The target is a capsid protein, possibly one domain of it, and the binder is a 78-residue minibinder; each chain is numbered from its own first residue.

Target sequence: MDEPKILPEWRQAVRDFLQEGFKAGDVISKAWLEEHFEIRALDEDEQMTAAEYQERQFKWLQCIDSFRAELLEEHQIYLANVHGTGYRLVPPGDQTAVAQDRFEAQVRKAYKQTDKTLRNVRLAELTDDERRKNVDAIAKLSMLRGMHKGLLE

Starting binder, the first parent: SDEKELAFEIALDIIDDADKNLSEMMGSSKETIDALLEFIAFVFRNSSPDNKKRLLKALRKSKFFKDPEVLERFVDFI

Predicted structure:
């Protein structure tokens, strides 16, 4: 009897990953993930329609998120994004530091760039509703920054 | 947590604001756009399953995220 594929592609990919025997420090390539999610590789055929491209990208988002969550939650394996390459299997001793450093960096960077963007909007050209939303966004960023600082102190 | 919910609200507001100010947003530096995309990706990874679904729905409807380069760079931050 054939082994039927009744599992979503990302769940089969988790099983394949565990059987592959990846070690701490290894980088799992985007190509390996594309193959095991059964997702069309971007570099092989760039003649996708806009709709096909969008669906491919959203399938990737759902698959990679589920794959990483399953590995972390059920197998205590943390994968860190290696921009442009794939994902690195983070050694257990490094997992807390890597997650904390990324959180702090993300919040700090996002605050600076979002605050810069919002301050550069020409407020006189906005409707009253748009102006209120801009002020609300700045206020929410300030609240998030305050909460972030409190957690880190 | 309250921090995660606030970050989620901010991410949705950023997407909405980007759509309403598309010309200015697309004219922003790559560094500025990447910082916003990286923040939204961070929120996505740290959101509840329900909020992940809501965020994906917002992304699918967004004019800003319809741009293939924007979407590709966002995906690359996940």
């Amino acid at each position: 009897m054939d082994e039927p594929k009744i599992l979503p592609e990302w769940r089969q990919a988790v099983r394949d990953f565990l059987q592959e025997g990846f070690k701490a420090g290894d980088v799992i390539s985007k190509a390996w993930l594309e193959e095991h999610f059964e997702i069309r590789a971007l570099d092989e055929d760039e003649q996708m329609t806009a709709a096909e491209y969008q669906e491919r990208q959203f399938k990737w988002l759902q698959c990679i998120d589920s794959f990483r969550a399953e590995l972390l939650e059920e197998h205590q394996i943390y994968l860190a994004n290696v921009h442009g390459t794939g994902y690195r299997l983070v050694p257990p001793g490094d997992q807390t530091a890597v997650a904390q450093d990324r959180f702090e960096a993300q919040v700090r960077k996002a605050y600076k760039q979002t605050d810069k963007t919002l301050r550069n909007v020409r407020l006189a050209e906005l409707t009253d509703d748009e102006r209120r939303k801009n002020v609300d966004a700045i206020a929410k960023l300030s609240m998030l920054r305050g909460m972030h600082k409190g957690l880190l102190e | 947590s309250d921090e995660k919910e606030l970050a989620f609200e901010i991410a949705l507001d950023i997407i909405d604001d980007a759509d309403k100010n598309l010309s200015e947003m697309m004219g922003s530096s790559k560094e500025t756009i990447d910082a916003l995309l990286e923040f939204i990706a961070f929120v996505f990874r740290n959101s509840s399953p329900d909020n992940k679904k809501r965020l994906l729905k917002a992304l699918r409807k967004s004019k800003f995220f319809k741009d293939p380069e924007v979407l590709e760079r966002f995906v690359d931050f996940i």

Everything said here about structure and binding is computed by structure prediction; none of it is measured.

The first round makes one edit, Asp2Tyr, near the start of the binder's helix 1. Asp2 only grazes the target's Met147. Computed Asp2Tyr vs. the parent: flat for binding, so the parent stays. Tyr2 now rests properly against Met147, while the binder's Phe39 loses its contact with the target's Leu144. The likely reading is that a larger aromatic surface helps locally but adds little at this edge.

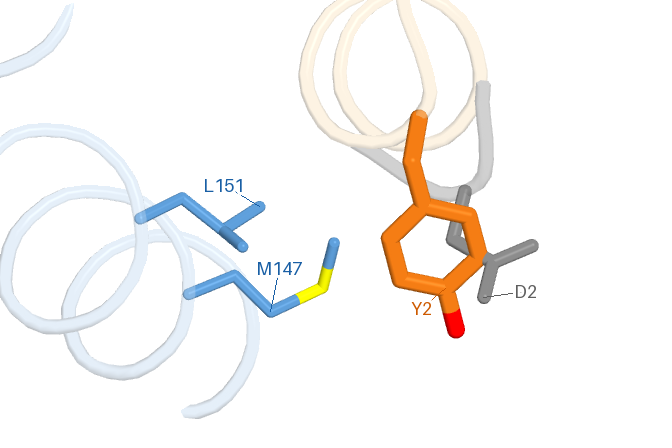
Close-up of Asp2Tyr with the target's Met147 and Leu151; the old side chain is gray, the new one orange and the target's residues blue. Each close-up shows one of several predicted models, with close polar atoms joined by dashes; the text counts only contacts that most of the models share.

The next round joins Ala35Val on helix 3 with Leu71Arg on helix 5. In the parent, Ala35 sits against the target's Gln113, and Leu71 lies on the target's Tyr53 neighbor Gln54, along with Gln57 and Phe58. If Ala35Val/Leu71Arg is introduced, the predicted verdict for binding is a large impairment, and the parent stays. The model finds no placement it trusts, so there are no new contacts to read. A charged Arg in place of a greasy Leu beside Phe58 is a plausible cause, but the added bulk at 35 can't be ruled out.

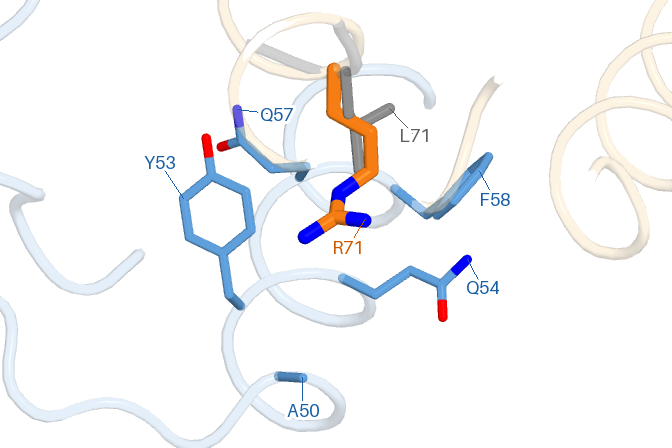
Close-up of Leu71Arg, with the variant laid onto the earlier design's pose, beside the target's Ala50, Tyr53, Gln54, Gln57 and Phe58.

Four edits come together next: Ile14Val on helix 1, Glu24Ser on helix 2, Ala35Leu on helix 3 and Phe74Ile on helix 5. Ile14 and Glu24 have no steady partner on the target, Ala35 touches Gln113, and Phe74 covers the target's Leu61. Binding strength for the Ile14Val/Glu24Ser/Ala35Leu/Phe74Ile variant seems, by prediction, far lower than for the parent, which is kept. Again the binder has no reliable position on the target. Phe74Ile gives up an aromatic ring over Leu61, which may hurt, but the round can't separate the four.

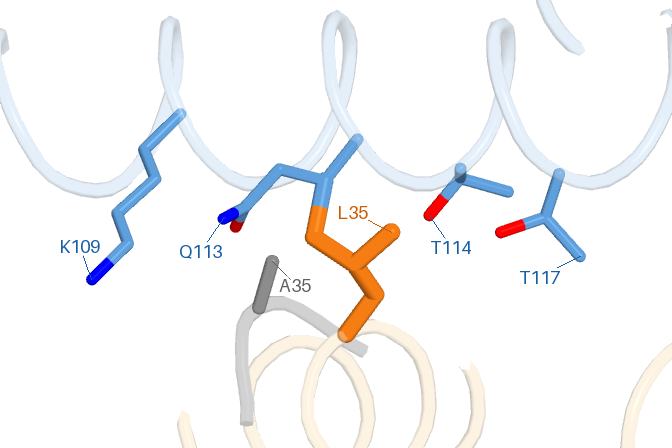
Close-up of Ala35Leu with the target's Lys109, Gln113, Thr114 and Thr117.

This round carries Glu31Gln and Leu36Phe on helix 3, Phe77His on helix 5 and Ile78Glu in the end loop. Glu31 skims the target's Gln113, Leu36 packs against Thr114, and Phe77 lightly meets Asn81. Ile78 covers Leu61, and its backbone hydrogen-bonds to Arg68. Predicted effect of Glu31Gln/Leu36Phe/Phe77His/Ile78Glu in the binder: it weakens binding to the target severely. The parent stays. No dependable pose emerges. Ile78Glu puts a charge where a greasy side chain met Leu61, a likely contributor, though not an isolated one.

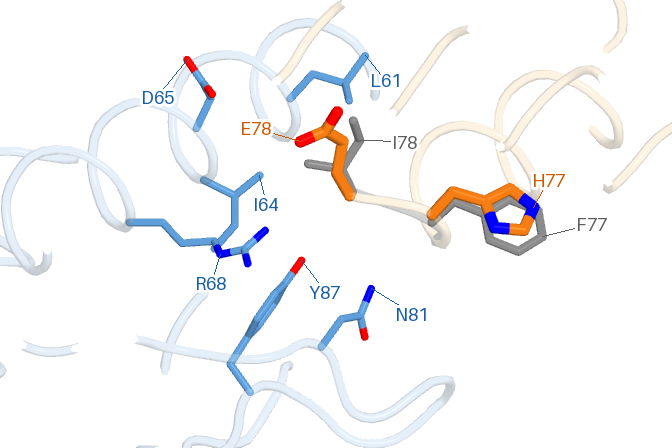
Close-up of Ile78Glu and Phe77His with the target's Leu61, Ile64, Asp65, Arg68, Asn81 and Tyr87.

Now Leu56Glu on helix 4 is paired with Glu72Leu on helix 5. Leu56 lies over the target's Phe58, Leu61 and Gln62; Glu72 only brushes Leu42, Tyr53 and Gln57. In this model, Leu56Glu/Glu72Leu renders the binder stickier toward the target, and the double variant becomes the parent. Glu56 keeps Phe58 and gains a hydrogen bond to Gln62, while Leu72 touches no more than Glu72 did. A polar side chain probably suits Gln62 better than Leu does, but the pair is scored together.

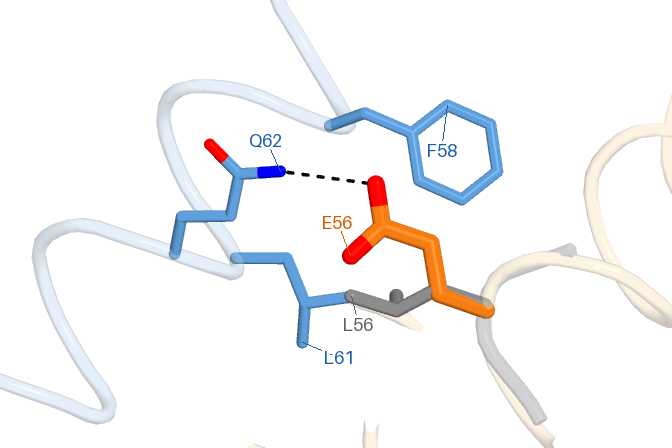
Close-up of Leu56Glu with the target's Phe58, Leu61 and Gln62.

The new parent takes four edits: Ile10Leu and Asp13Phe on helix 1, Glu24His on helix 2 and Ile78Met in the end loop. Ile10 packs against the target's Lys140, Leu141 and Leu144. Asp13 has a salt bridge with Lys140 but also sits near the like-charged Asp136. Glu24 touches Val121, and Ile78 covers Leu61 and Ile64 while its backbone bonds to Arg68. Carrying Ile10Leu/Asp13Phe/Glu24His/Ile78Met, the binder is expected to attach to the target more firmly, and all four edits go forward. Phe13 spreads over Thr114, Leu118, Ala137, Lys140, Leu141 and Leu144. Leu10 moves to Tyr111, His24 hydrogen-bonds to the backbone of Thr117, and Met78 adds Asp65 to its contacts. Trading a charge for an aromatic ring among mostly greasy neighbors is the most visible change, though no single edit can claim the gain.

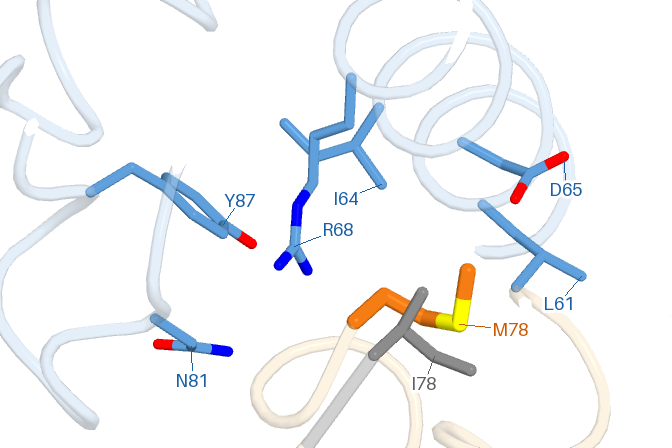
Close-up of Ile78Met with the target's Leu61, Ile64, Asp65, Arg68, Asn81 and Tyr87.

Ile14His is a lone edit on helix 1. Ile14 grazes the target's Ala110 and Thr114. Computed Ile14His vs. the parent: negative for binding, and the parent is retained. His14 actually gains contacts, packing on Gln113 and Thr114 and hydrogen-bonding to Thr114. But the whole pose shifts, and the binder's Glu3 and Leu6 lose contacts with Phe103, His148 and Leu151. The polar side chain's local gain probably doesn't repay that loss.

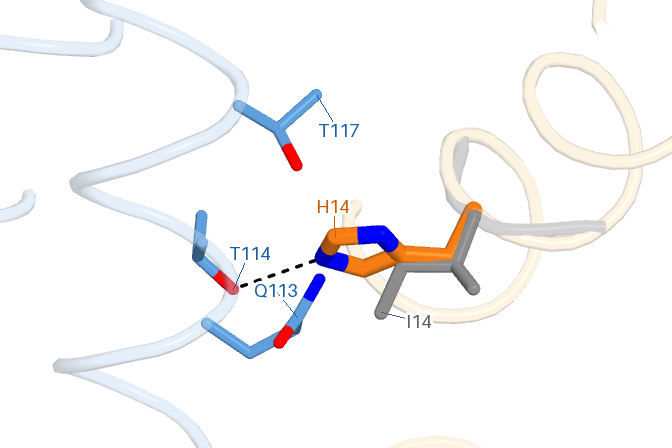
Close-up of Ile14His, with the old binder laid onto the new pose, beside the target's Gln113, Thr114 and Thr117.

Leu10Tyr on helix 1 and Leu71Asn on helix 5 come next. Leu10 packs against the target's Tyr111, and Leu71 against Gln54, Gln57 and Phe58. If Leu10Tyr/Leu71Asn is introduced, the expected verdict for binding is a severe impairment; the parent stays. The binder can't be placed with confidence. Asn71 is a poorer greasy partner for Phe58 and Tyr10 is bulkier than Leu, so either could be at fault.

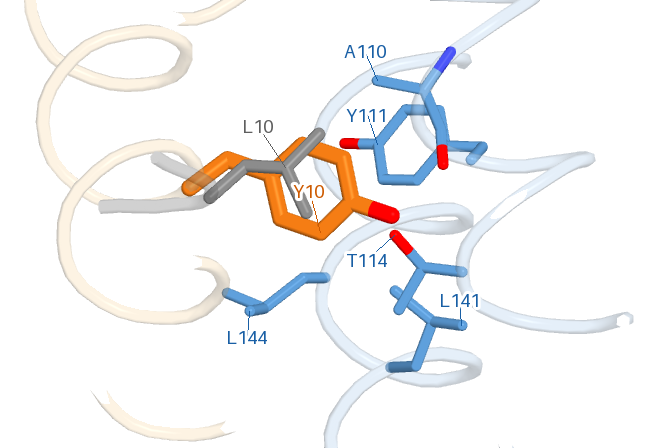
Close-up of Leu10Tyr with the target's Ala110, Tyr111, Thr114, Leu141 and Leu144.

On helix 4, Leu59Phe is tried alone. Leu59 packs on the target's Phe58. Binding strength for the Leu59Phe variant seems, as modelled, level with the parent's, so the edit isn't carried forward. Phe59 holds Phe58 and reaches Leu61 as well. Both side chains are large and greasy, which probably makes them interchangeable here.

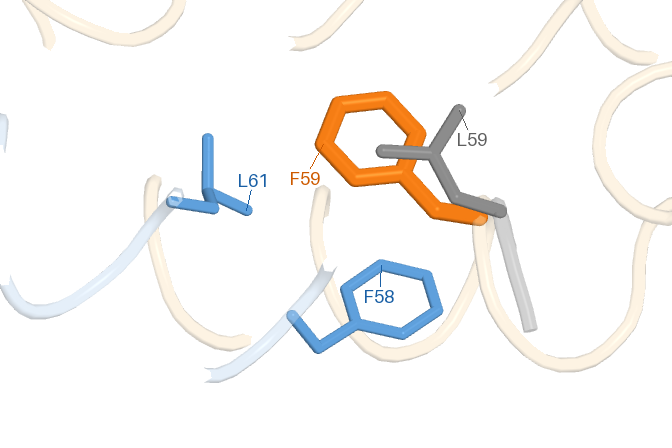
Close-up of Leu59Phe with the target's Phe58 and Leu61.

Asp17Ile, further along helix 1, is also a single edit. Asp17 barely meets the target's Leu118 and Ala137. Predicted effect of Asp17Ile in the binder: it strengthens binding to the target, and the variant becomes the parent. Ile17 packs squarely on Leu118. Nearby, Ile14 picks up Thr114 and His24 picks up Asn120, while Phe13 lets go of Thr114 and Leu118. Swapping a charge for a greasy side chain next to Leu118 is the likely reason.

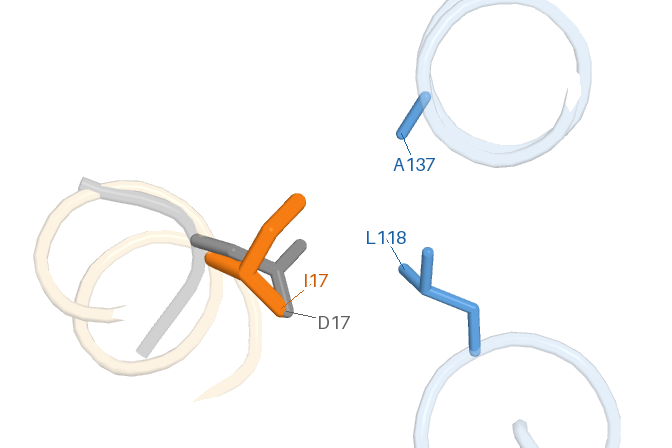
Close-up of Asp17Ile with the target's Leu118 and Ala137.

Leu72Glu puts the original residue back on helix 5. Leu72 only skims the target's Leu42, Tyr53 and Gln57. In this model, Leu72Glu renders the binder no more or less sticky toward the target, and the parent keeps Leu72. Glu72 settles on Leu42 alone. With so little contact either way, the position probably has little say, which hints that Leu56Glu does most of the work in the earlier pair.

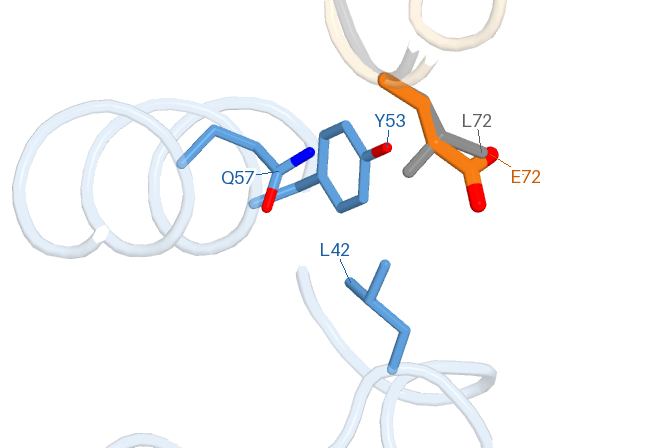
Close-up of Leu72Glu with the target's Leu42, Tyr53 and Gln57.

Glu3Ile, Leu6Ile and Leu10Ala on helix 1 are combined with Glu38Asp on helix 3. Glu3 touches the target's Phe103 and Leu151; Leu6 touches Met147, His148 and Leu151; Leu10 touches Tyr111. Glu38 has a salt bridge with Arg102 and a hydrogen bond to Gln106. Carrying Glu3Ile/Leu6Ile/Leu10Ala/Glu38Asp, the binder is predicted to attach to the target far less firmly, and the parent stays. The helix 1 contacts largely survive, with Ile3 swapping Leu151 for Leu152. Asp38 merely grazes Gln106 and loses both polar links. Its shorter side chain is a likely factor, but not a proven one.

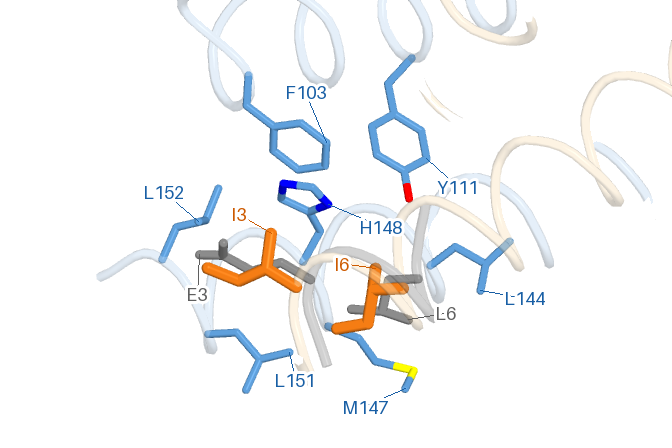
Close-up of Leu6Ile and Glu3Ile with the target's Phe103, Tyr111, Leu144, Met147, His148, Leu151 and Leu152.

Another foursome follows: Leu6Ala and Leu10Val on helix 1, Leu36Tyr and Phe42Leu on helix 3. Leu6 and Leu10 have the contacts just described, Leu36 packs on the target's Gln113, and Phe42 on Arg102, Phe103 and Gln106. Computed Leu6Ala/Leu10Val/Leu36Tyr/Phe42Leu vs. the parent: negative for binding, with no change of parent. Ala6 keeps only His148, Val10 leaves Tyr111 for Leu152, Tyr36 makes only glancing contacts, and Leu42 loses Arg102. Three of the four side chains shrink, so lost contact area probably matters.

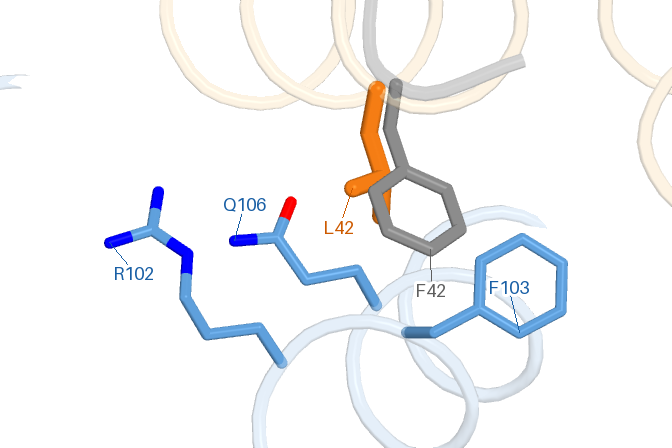
Close-up of Phe42Leu with the target's Arg102, Phe103 and Gln106.

This round sets Glu3Ala and Asp16Glu on helix 1 beside His24Tyr on helix 2 and Ser28Leu in the loop after it. Glu3 meets the target's Phe103 and Leu151, while Asp16 and Ser28 have no steady partner. His24 packs on Thr117, Asn120 and Val121 and hydrogen-bonds to the backbone of Thr117. If Glu3Ala/Asp16Glu/His24Tyr/Ser28Leu is introduced, the predicted verdict for binding is impairment; the parent stays. Tyr24 keeps its packing but moves its hydrogen bond to the backbone of Asn120, and Leu28 just grazes Thr117. Ile14 loses Thr114. These contacts don't really explain the drop.

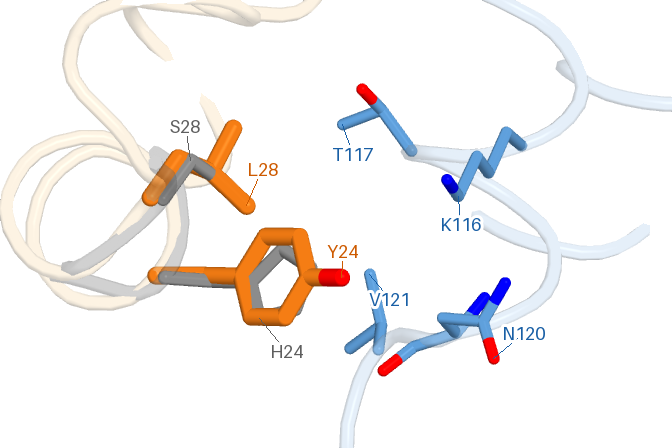
Close-up of His24Tyr and Ser28Leu with the target's Lys116, Thr117, Asn120 and Val121.

Glu3Asp and Leu10Ile on helix 1 join Glu56Asp on helix 4 and Met78Ile in the end loop. Glu3 and Leu10 touch the target as before. Glu56 packs on Phe58 and hydrogen-bonds to Gln62; Met78 covers Leu61, Ile64 and Asp65, with backbone bonds to Arg68 and Tyr87. Binding strength for the Glu3Asp/Leu10Ile/Glu56Asp/Met78Ile variant seems, by prediction, far lower than for the parent, which remains. Asp3 stays put but lies near the like-charged Glu104. Ile10 only brushes Val107, Asp56 loses the Gln62 bond, and Ile78 loses Asp65 and the bond to Tyr87. Asp56 is shorter than Glu, which may explain its lost reach; the shares of the others are unknown.

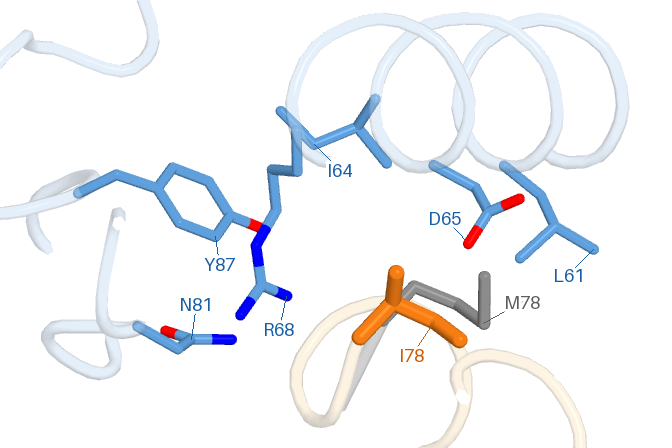
Close-up of Met78Ile with the target's Leu61, Ile64, Asp65, Arg68, Asn81 and Tyr87.

The last round is Asp76Gln on helix 5. Asp76 forms a salt bridge with the target's Lys30, packs on His83 and hydrogen-bonds through its backbone to Asn81. Predicted effect of Asp76Gln in the binder: it leaves binding to the target as is, and the parent stands. Gln76 keeps only the backbone bond. Being neutral, it can't pair with Lys30, so that salt bridge probably counts for little here.

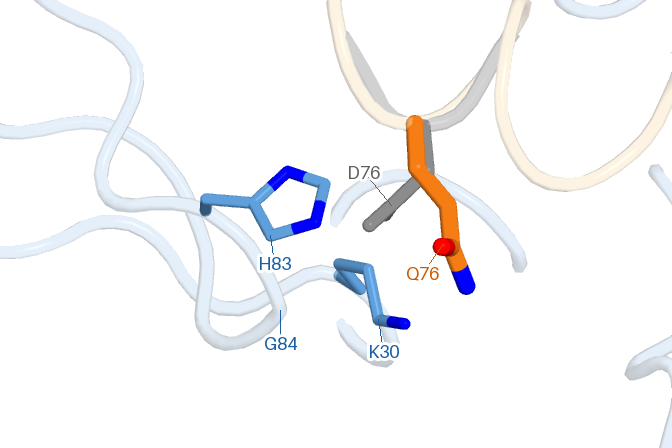
Close-up of Asp76Gln with the target's Lys30, His83 and Gly84.

The overall best is therefore the Asp17Ile design, which also carries Leu56Glu, Glu72Leu, Ile10Leu, Asp13Phe, Glu24His and Ile78Met. It is predicted to bind far better than the starting design.

Final binder: SDEKELAFELALFIIDIADKNLSHMMGSSKETIDALLEFIAFVFRNSSPDNKKRLEKALRKSKFFKDPEVLLRFVDFM

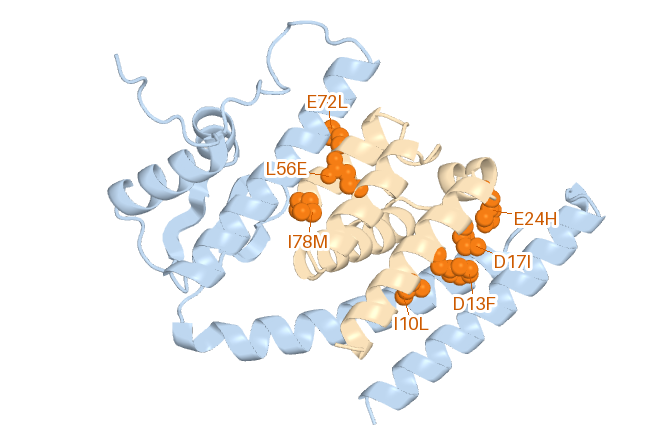
The whole final complex, with the target pale blue, the binder pale orange and the side chains that differ from the start shown as orange spheres.

What this target wants, as far as the predictions go, is a greasy helix 1 laid along its helices. The clearest evidence is at 17, where Ile beats Asp on its own, and at 14, where Ile beats His on its own. Phe13 arrives in a winning group and fits the same picture. Leu6 and Leu10 look worth keeping: every later change there sits in a losing group, though never alone.

The other end of the interface centers on the target's Phe58 and Leu61. Position 71 favors a greasy side chain, since both polar replacements fall in groups that lose badly. Position 59 takes Leu or Phe equally well. At 78, Met does best in the company tested, and Phe74 is best left alone.

Polar side chains pay where they have a definite partner. Glu56 reaches Gln62 and Glu38 reaches Arg102 and Gln106; shortening either to Asp goes with a large loss, again in mixed groups. His24 seems to suit the Thr117 stretch. Not every charge matters, though: 76 tolerates losing its salt bridge, and 2 and 72 accept quite different residues.

The predictions favor avoiding charges against greasy patches, extra bulk at Ala35, and trimming of large side chains that already fill their place. They also warn against judging an edit by its own contacts alone, because His14 gains some while the binder as a whole loses ground.